Mutating a nanobody against acyl carrier protein

The target is acyl carrier protein, a small protein that shuttles growing acyl chains between enzymes.

Target sequence: MNDSNLLAEITSIVRQAGRIPNQLVVTAESRMVEDLNIDSLDLVNVVLKVQDHFDVVIDDEDMPNLRRVSDLAAFVAERRGSAAA

Starting nanobody: QVQLQESGGGLVQPGGSLRLSCAASGLPLTKFNVGWFRQAPGKEREFVAMIRGLSGKTDYADSVKGRFTISRDNGKNTVYLQMDSLKPEDTAVYYCAAVLALFFKNPDESSFDSWGQGTQVTVSS

Predicted complex (target, then binder):
């Protein structure tokens, strides 16, 4: 994780677009499907919101590597690059 | 499951053009990978073209490259197949199909779980 603000923004998107219950704790290590119970449609919504917010492209081939909240944050950081972040 | 409705089929002479539409209800097509398949009498259903919901990337069967163009109008929640330079071998029932964007693997019919009822395209002199 290259930016603590990035992780916080990703976590907020995951909570809102993933419709996470208020009582459920979300951490960088949380698995979006297994731990947060995000269903398939909500996961698409999370990915769409991340794309729009950070102006990045996420495709079906990327998804096997995007299991945890921190994986999303790392993906975005890599696509933005340190010079563009 | 999203509901899909094809339209725009018909009879056209060789060299002609048609535009097929696939209108979706219930959910935005930006959340789906959407494809066109076709089935001629006595043949297996074959892939024609696809547009990815997240990236907008397009893929085409070799037999239609340069002649067919898939596109999407998000405001109308509709995917189009523009078919130019039509040939008799393009005669088939054309089906629209969809799968949630993150769950696509291959552009074959087993990868798609929502299907329209089909629209007939006939290319004949």
């Amino acid at each position: 994780m290259n930016d603590s603000n990035l992780l916080a923004e990703i976590t907020s998107i995951v909570r809102q677009a993933g419709r996470i219950p208020n009582q459920l704790v979300v951490t960088a290590e949380s698995r979006m499907v297994e731990d947060l119970n995000i269903d398939s449609l909500d996961l698409v919504n999370v990915v769409l919101k991340v794309q729009d917010h950070f102006d990045v492209v996420i495709d079906d081939e990327d998804m096997p590597n995007l299991r945890r909240v921190s994986d999303l944050a790392a993906f975005v950081a890599e696509r933005r690059g340190s010079a563009a972040a | 499951q999203v509901q899909l409705q094809e339209s725009g089929g018909g009879l056209v002479q060789p060299g002609g053009s048609l535009r097929l539409s696939c209108a979706a209800s219930g959910l935005p097509l930006t959340k789906f990978n959407v494809g066109w398949f076709r089935q001629a009498p006595g043949k297996e259903r074959e892939f024609v073209a696809m547009i990815r919901g997240l990236s907008g990337k397009t893929d085409y069967a070799d037999s239609v490259k340069g002649r067919f163009t898939i596109s999407r109008d998000n405001g109308k929640n509709t995917v189009y197949l523009q078919m130019d330079s039509l040939k008799p071998e393009d005669t088939a029932v054309y089906y629209c199909a969809a799968v949630l964007a993150l769950f696509f693997k291959n552009p074959d019919e087993s990868s798609f779980d929502s299907w329209g009822q089909g629209t007939q395209v006939t290319v004949s002199s």

The site on the target pairs a largely hydrophobic helical face, from S40 to Q51, with an acidic stretch, D59, D60 and E61, near M63. Numbering is sequential along each chain, without an antibody scheme. All structures and binding effects here are computed, not measured. Every mutation is in the nanobody, and each round builds on the reference, the best design so far.

1. K31L, R52S and L102I alter all three CDRs. K31 touches target V44, N45 and L48, R52 forms salt bridges with target D59 and E61, and L102 rests against target L43, V44 and M63. Predicted affinity falls steeply. No reliable pose emerges, perhaps because the salt bridges are gone.

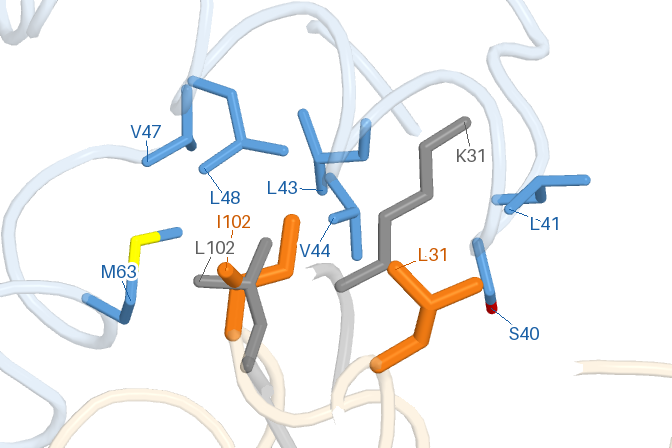
L102I and K31L near target V44, L48 and M63, with old side chains gray, new ones orange and target residues blue. Here and below, any dashes link polar atoms that lie close in one sampled model; the text follows the consensus of the predictions, so the two can differ.

2. K57R changes a CDR2 lysine that grazes target D59, and L102G removes the CDR3 side chain lying on target L43, V44 and M63. The pair is predicted to boost binding and becomes the reference. R57 bridges to target D59 and E61, and the G102 backbone hydrogen-bonds to target D60. Binder L54 gains target M63, while binder L100 and A101 gain target V44. Glycine may let the loop settle closer, though either mutation could be responsible.

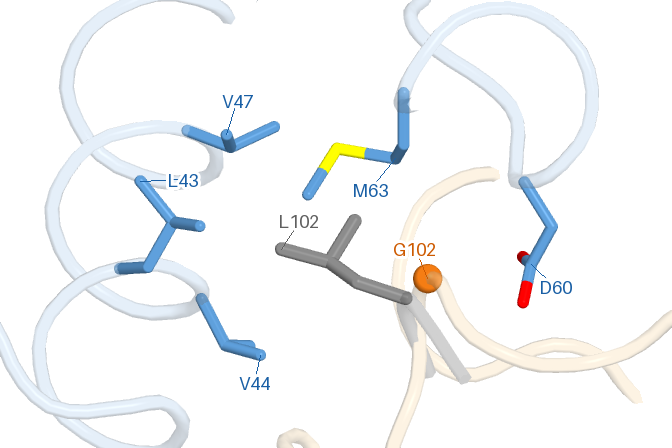
L102G beside target L43, V44, D60 and M63.

3. R52H and R57N replace the arginines paired with target D59 and E61. L100H and F103H replace hydrophobic CDR3 residues that both touch target S40. The variant ranks far lower and cannot be placed with confidence. Mostly neutral histidine and uncharged asparagine are probably poor substitutes for arginine opposite carboxylates.

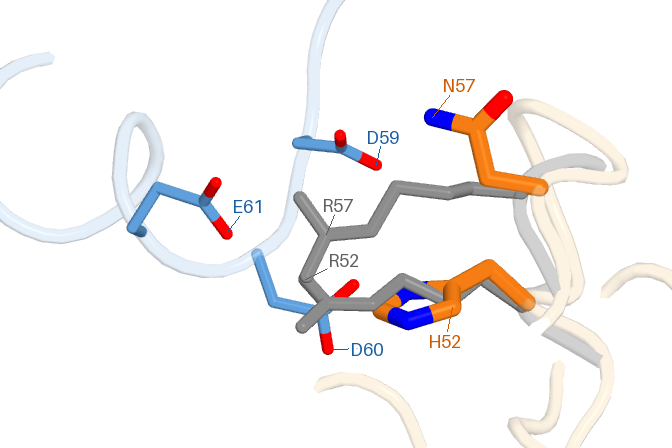
R52H and R57N, laid onto the reference pose, near target D59, D60 and E61.

4. Of the residues changed by L29I, T30R and P107Y, T30 in CDR1 brushes target L48, and the others make no lasting contact. Predicted affinity rises, and all three carry forward. R30 lies along target L48 and forms a salt bridge with target D52. That is the likeliest explanation, since I29 and Y107 still have no steady partner.

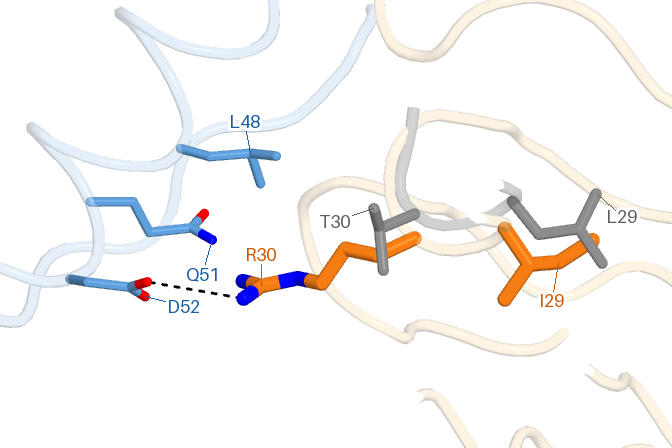
T30R and L29I with target L48, Q51 and D52.

5. S55I, L100Y and G102K affect, respectively, a hydrogen bond to target D59, packing against target S40 and V44, and the backbone bond to target D60. They are predicted to diminish binding greatly. The pose is uncertain, but isoleucine lacks serine's hydroxyl, and the larger CDR3 residues may crowd the helix.

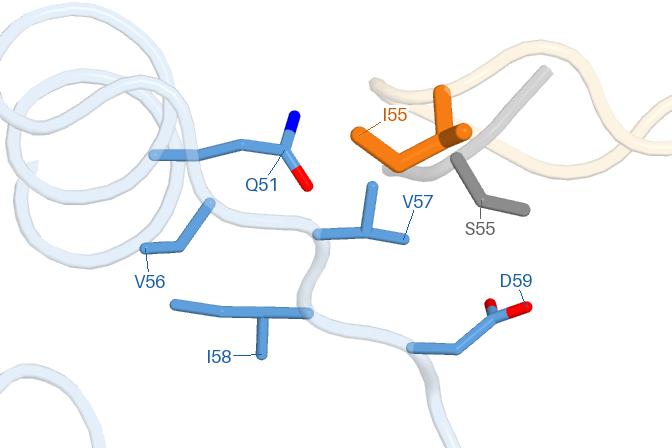
S55I, superimposed on the reference pose, near target I58 and D59.

6. R30Y replaces the partner of target L48 and D52. In CDR3, A101Y, G102D and F103Y change residues touching target V44, D60 and S40. This design ranks much lower, with no dependable pose. Possible causes include a ring where only a methyl sat and a carboxylate beside target D60.

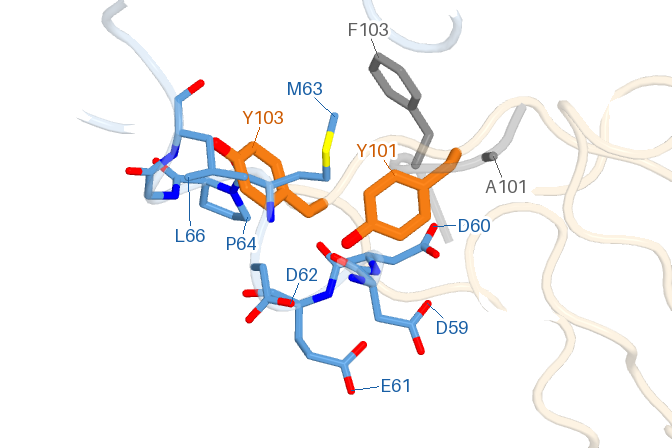
F103Y and A101Y, laid onto the reference pose, by target residues D59 through L66.

7. R52S and G53L change CDR2 neighbours, the arginine bridging target D59 and E61 and a glycine skimming target L48. Predicted affinity falls sharply, and no convincing complex forms. Lost charge pairing could explain it, as could leucine straining the loop.

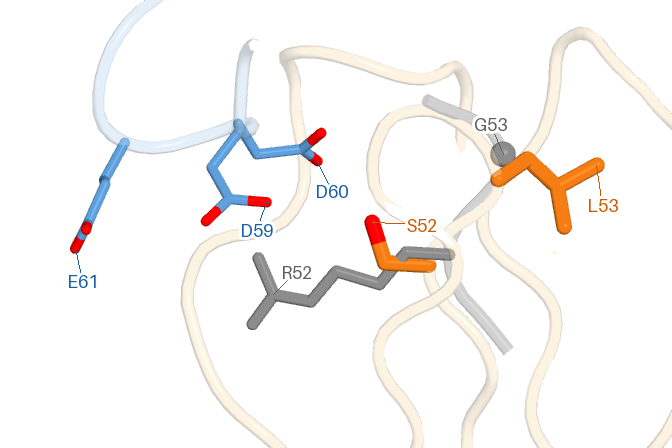
R52S and G53L opposite target D59, D60 and E61.

8. R30D and R52H replace two salt-bridging arginines, while G102A adds a methyl near target D60. L54P changes a leucine that nestles among target V47, L48, I58, D59 and M63 and makes a backbone hydrogen bond to target Q51. The set ranks far lower, its pose unresolved. Aspartate may repel target D52, and proline may distort CDR2.

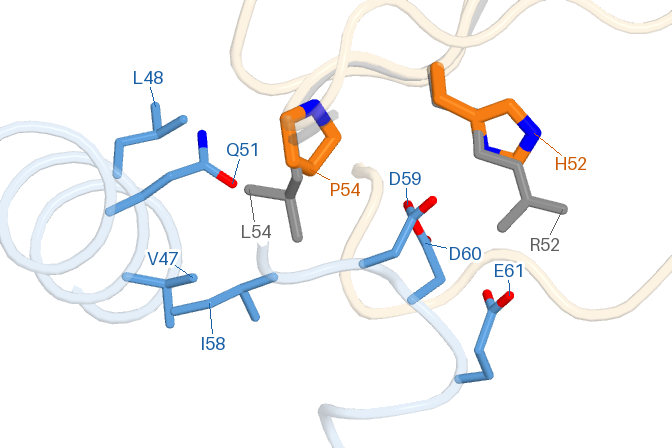
L54P and R52H, overlaid on the reference pose, near target V47, L48, Q51 and D59.

9. N33K and F103Y alter two residues hydrogen-bonded to target D60, while R52L and L54I alter CDR2's salt bridges and its packing on the helix. A large fall in predicted affinity follows. With no trustworthy pose the cause is unclear, although leucine cannot supply R52's charge.

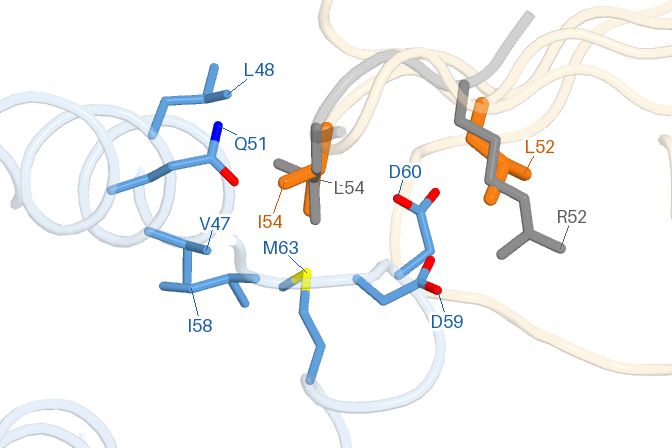
L54I and R52L near target V47, L48, D59 and D60.

10. R30Y and L54N change two residues resting on target L48, and A101R and G102N change those meeting target V44 and D60. Together they are predicted to diminish binding severely, and no clear pose results. A polar residue at 54 and a long, charged one at 101 probably suit the hydrophobic face poorly.

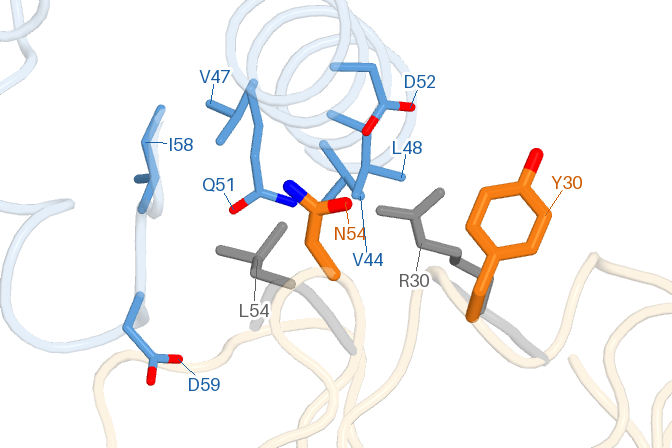
L54N and R30Y, laid onto the reference pose, by target V47, L48 and D52.

11. R52L and G53W sit where CDR2 meets target D59, E61 and L48, and L100I and G102S sit where CDR3 meets target S40, V44 and D60. The variant ranks far lower, without a reliable pose. This fits the earlier losses of R52, though tryptophan in place of glycine could be disruptive too.

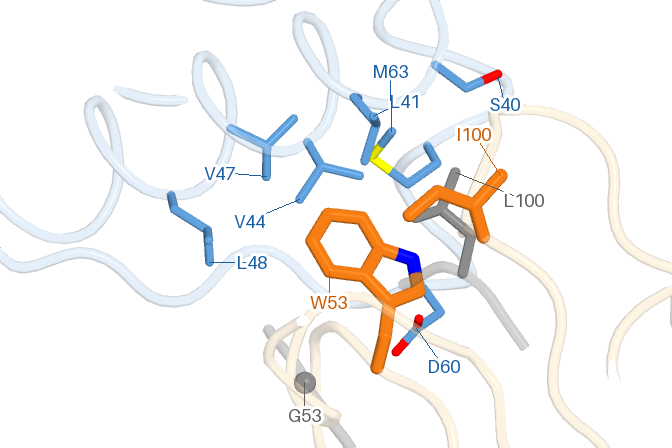
L100I and G53W with target S40, V44 and L48.

12. L54I reshapes the leucine lying between the target's helical face and M63, while A101N and G102M enlarge the residues at target V44 and D60. Predicted affinity falls a long way. I54 keeps target V47, L48 and Q51 and adds V44, but loses I58, D59 and M63. N101 has no steady contact, M102 trades the bond to target D60 for packing on V44, and binder R52 loses both salt bridges. The altered shapes seem to shift the whole interface.

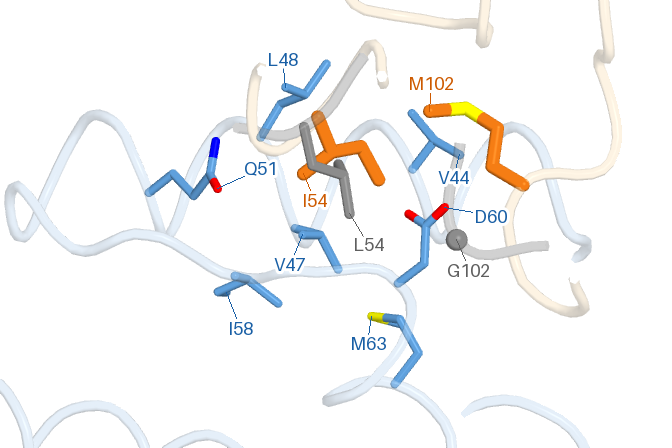
L54I and G102M among target V44, V47, L48, D60 and M63.

13. R30N and K31L replace CDR1 residues bonded to target D52 and N45, respectively. F103L changes a contact with target S40 and D60, and K105L changes a residue with no steady partner. The design ranks higher and is the new reference. L31 packs against target V44, N45 and L48, whereas N30 and L103 make only glancing contact and binder F104 lets go of target D60. Leucine's fit to the hydrophobic face plausibly outweighs these losses, which would point to K31L's companions as the trouble in round 1.

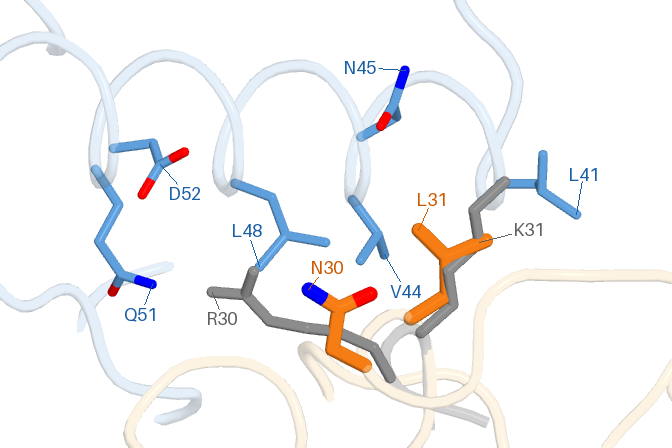
K31L and R30N near target V44, N45, L48 and D52.

14. G102L restores the original leucine where glycine bonds to target D60. L103H changes a light contact with that aspartate, and N106D and Y107P change residues without stable contacts. These are predicted to diminish binding substantially. L102 packs against target S40, L43 and V44, but its backbone bond is gone, binder L100 leaves target V44, and binder R52 moves a salt bridge from target D59 to D60. Bulk at 102 may prop the loop away.

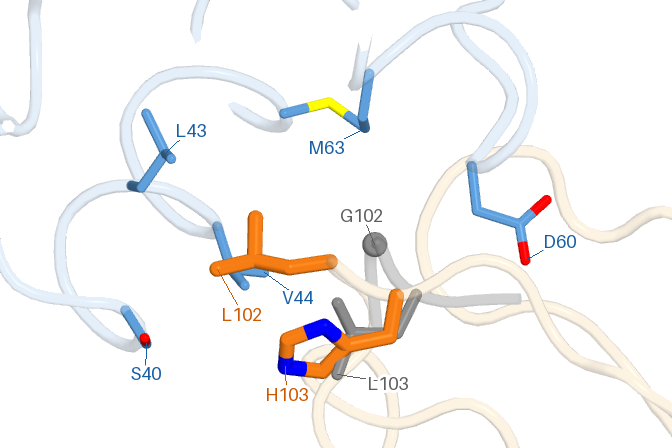
G102L and L103H beside target S40, L43, V44 and D60.

15. L31I shifts a branch in the side chain covering target V44, N45 and L48, and G102A adds one methyl at the bond to target D60. Predicted affinity falls sharply. I31 exchanges target N45 for L41, while A102 loses the hydrogen bond and only brushes target V44 and M63. Even alanine may be too large here, though L31I could share the blame.

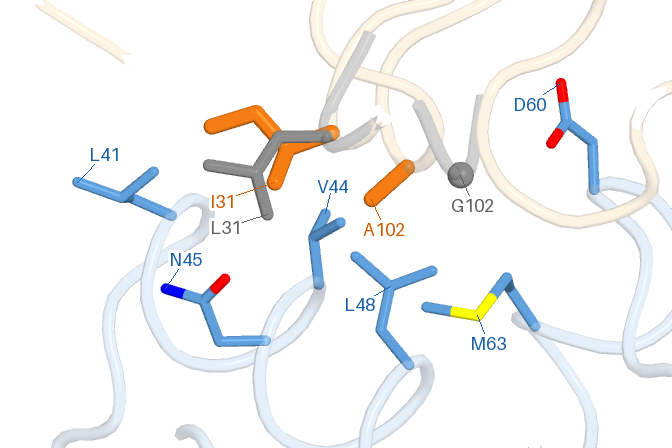
L31I and G102A with target L41, V44, N45 and D60.

16. L54F enlarges the leucine on target V47, L48 and M63, and G102P and L103Q change the residues beside target D60. The result ranks much lower and has no settled pose. The ring may not fit, and proline both restricts the backbone and removes its amide hydrogen.

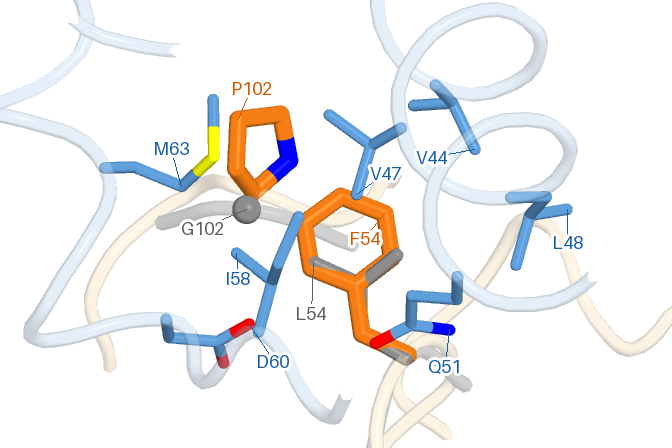
L54F and G102P near target V47, L48, D60 and M63.

17. S55E replaces the serine hydrogen-bonded to target D59, and L100E replaces the leucine on target S40, L41 and V44. The pair is predicted to diminish binding greatly. E55 sits close to target D59 and D60, where like charges probably repel. E100 hydrogen-bonds to target S40 but gives up V44, and binder R52 again swaps its bridge to target D59 for D60.

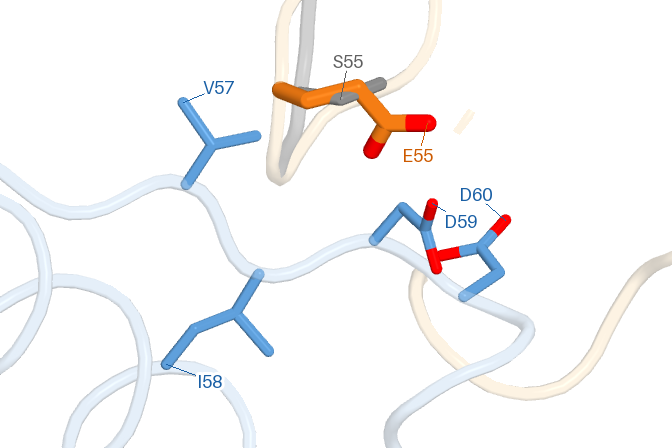
S55E next to target D59 and D60.

18. L27S and L100F change two leucines that share target L41. N30D and A101V change residues lightly touching target L48 and V44, respectively. The variant ranks far lower, and its placement is uncertain. Serine may supply too little packing, and the larger CDR3 residues too much bulk.

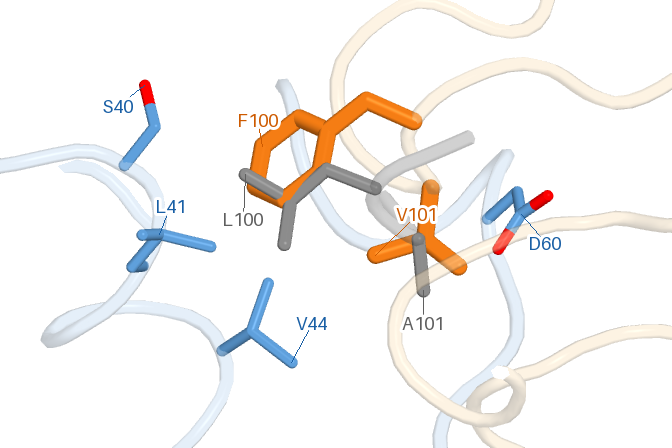
L100F and A101V by target S40, L41, V44 and D60.

19. N30G and R57F replace residues that now only graze target L48 and the acidic stretch, respectively, and L54Y replaces the leucine on target V47, L48 and M63. Predicted affinity falls steeply, with no credible pose. As in round 16, a ring at 54 may be the wrong shape, and losing R57's charge could add to the cost.

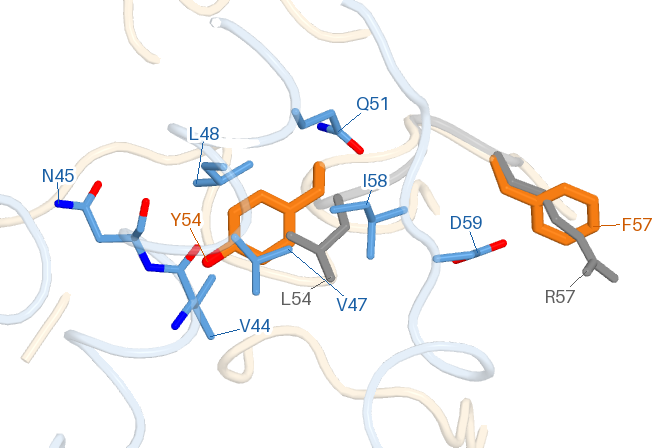
L54Y and R57F, overlaid on the reference pose, near target V47, L48, Q51 and D59.

The best design is that of round 13, which ranks far higher than the start. It carries L29I, T30N, K31L, K57R, L102G, F103L, K105L and P107Y, and its interface is predicted with confidence.

Final nanobody: QVQLQESGGGLVQPGGSLRLSCAASGLPINLFNVGWFRQAPGKEREFVAMIRGLSGRTDYADSVKGRFTISRDNGKNTVYLQMDSLKPEDTAVYYCAAVLAGLFLNYDESSFDSWGQGTQVTVSS

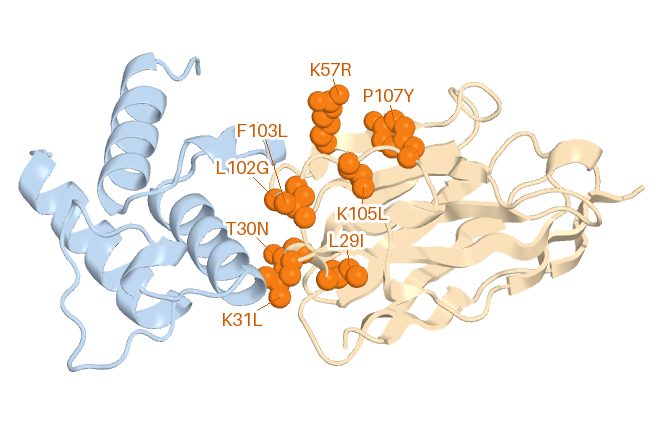
The final complex, with the target pale blue, the nanobody pale orange and side chains that differ from the start as orange spheres.

The predictions favor a binder that covers the helical face with leucines: L27 on target L41; L31 on target V44, N45 and L48; L54 on target V47, L48 and M63; and L100 on target S40, L41 and V44. At the acidic stretch they favor positive charge and small hydrogen-bonding groups, with binder R52 bridging target D59 and E61, S55 bonding to target D59, and N33 bonding to target D60. At binder position 102 they favor glycine, whose backbone reaches target D60.

They argue against replacing binder R52, adding a side chain at 102, swapping the leucines at 54 or 100, and placing acids near the target's own. Because the mutations always come in groups, each of these preferences is an inference from the contacts and the overall pattern.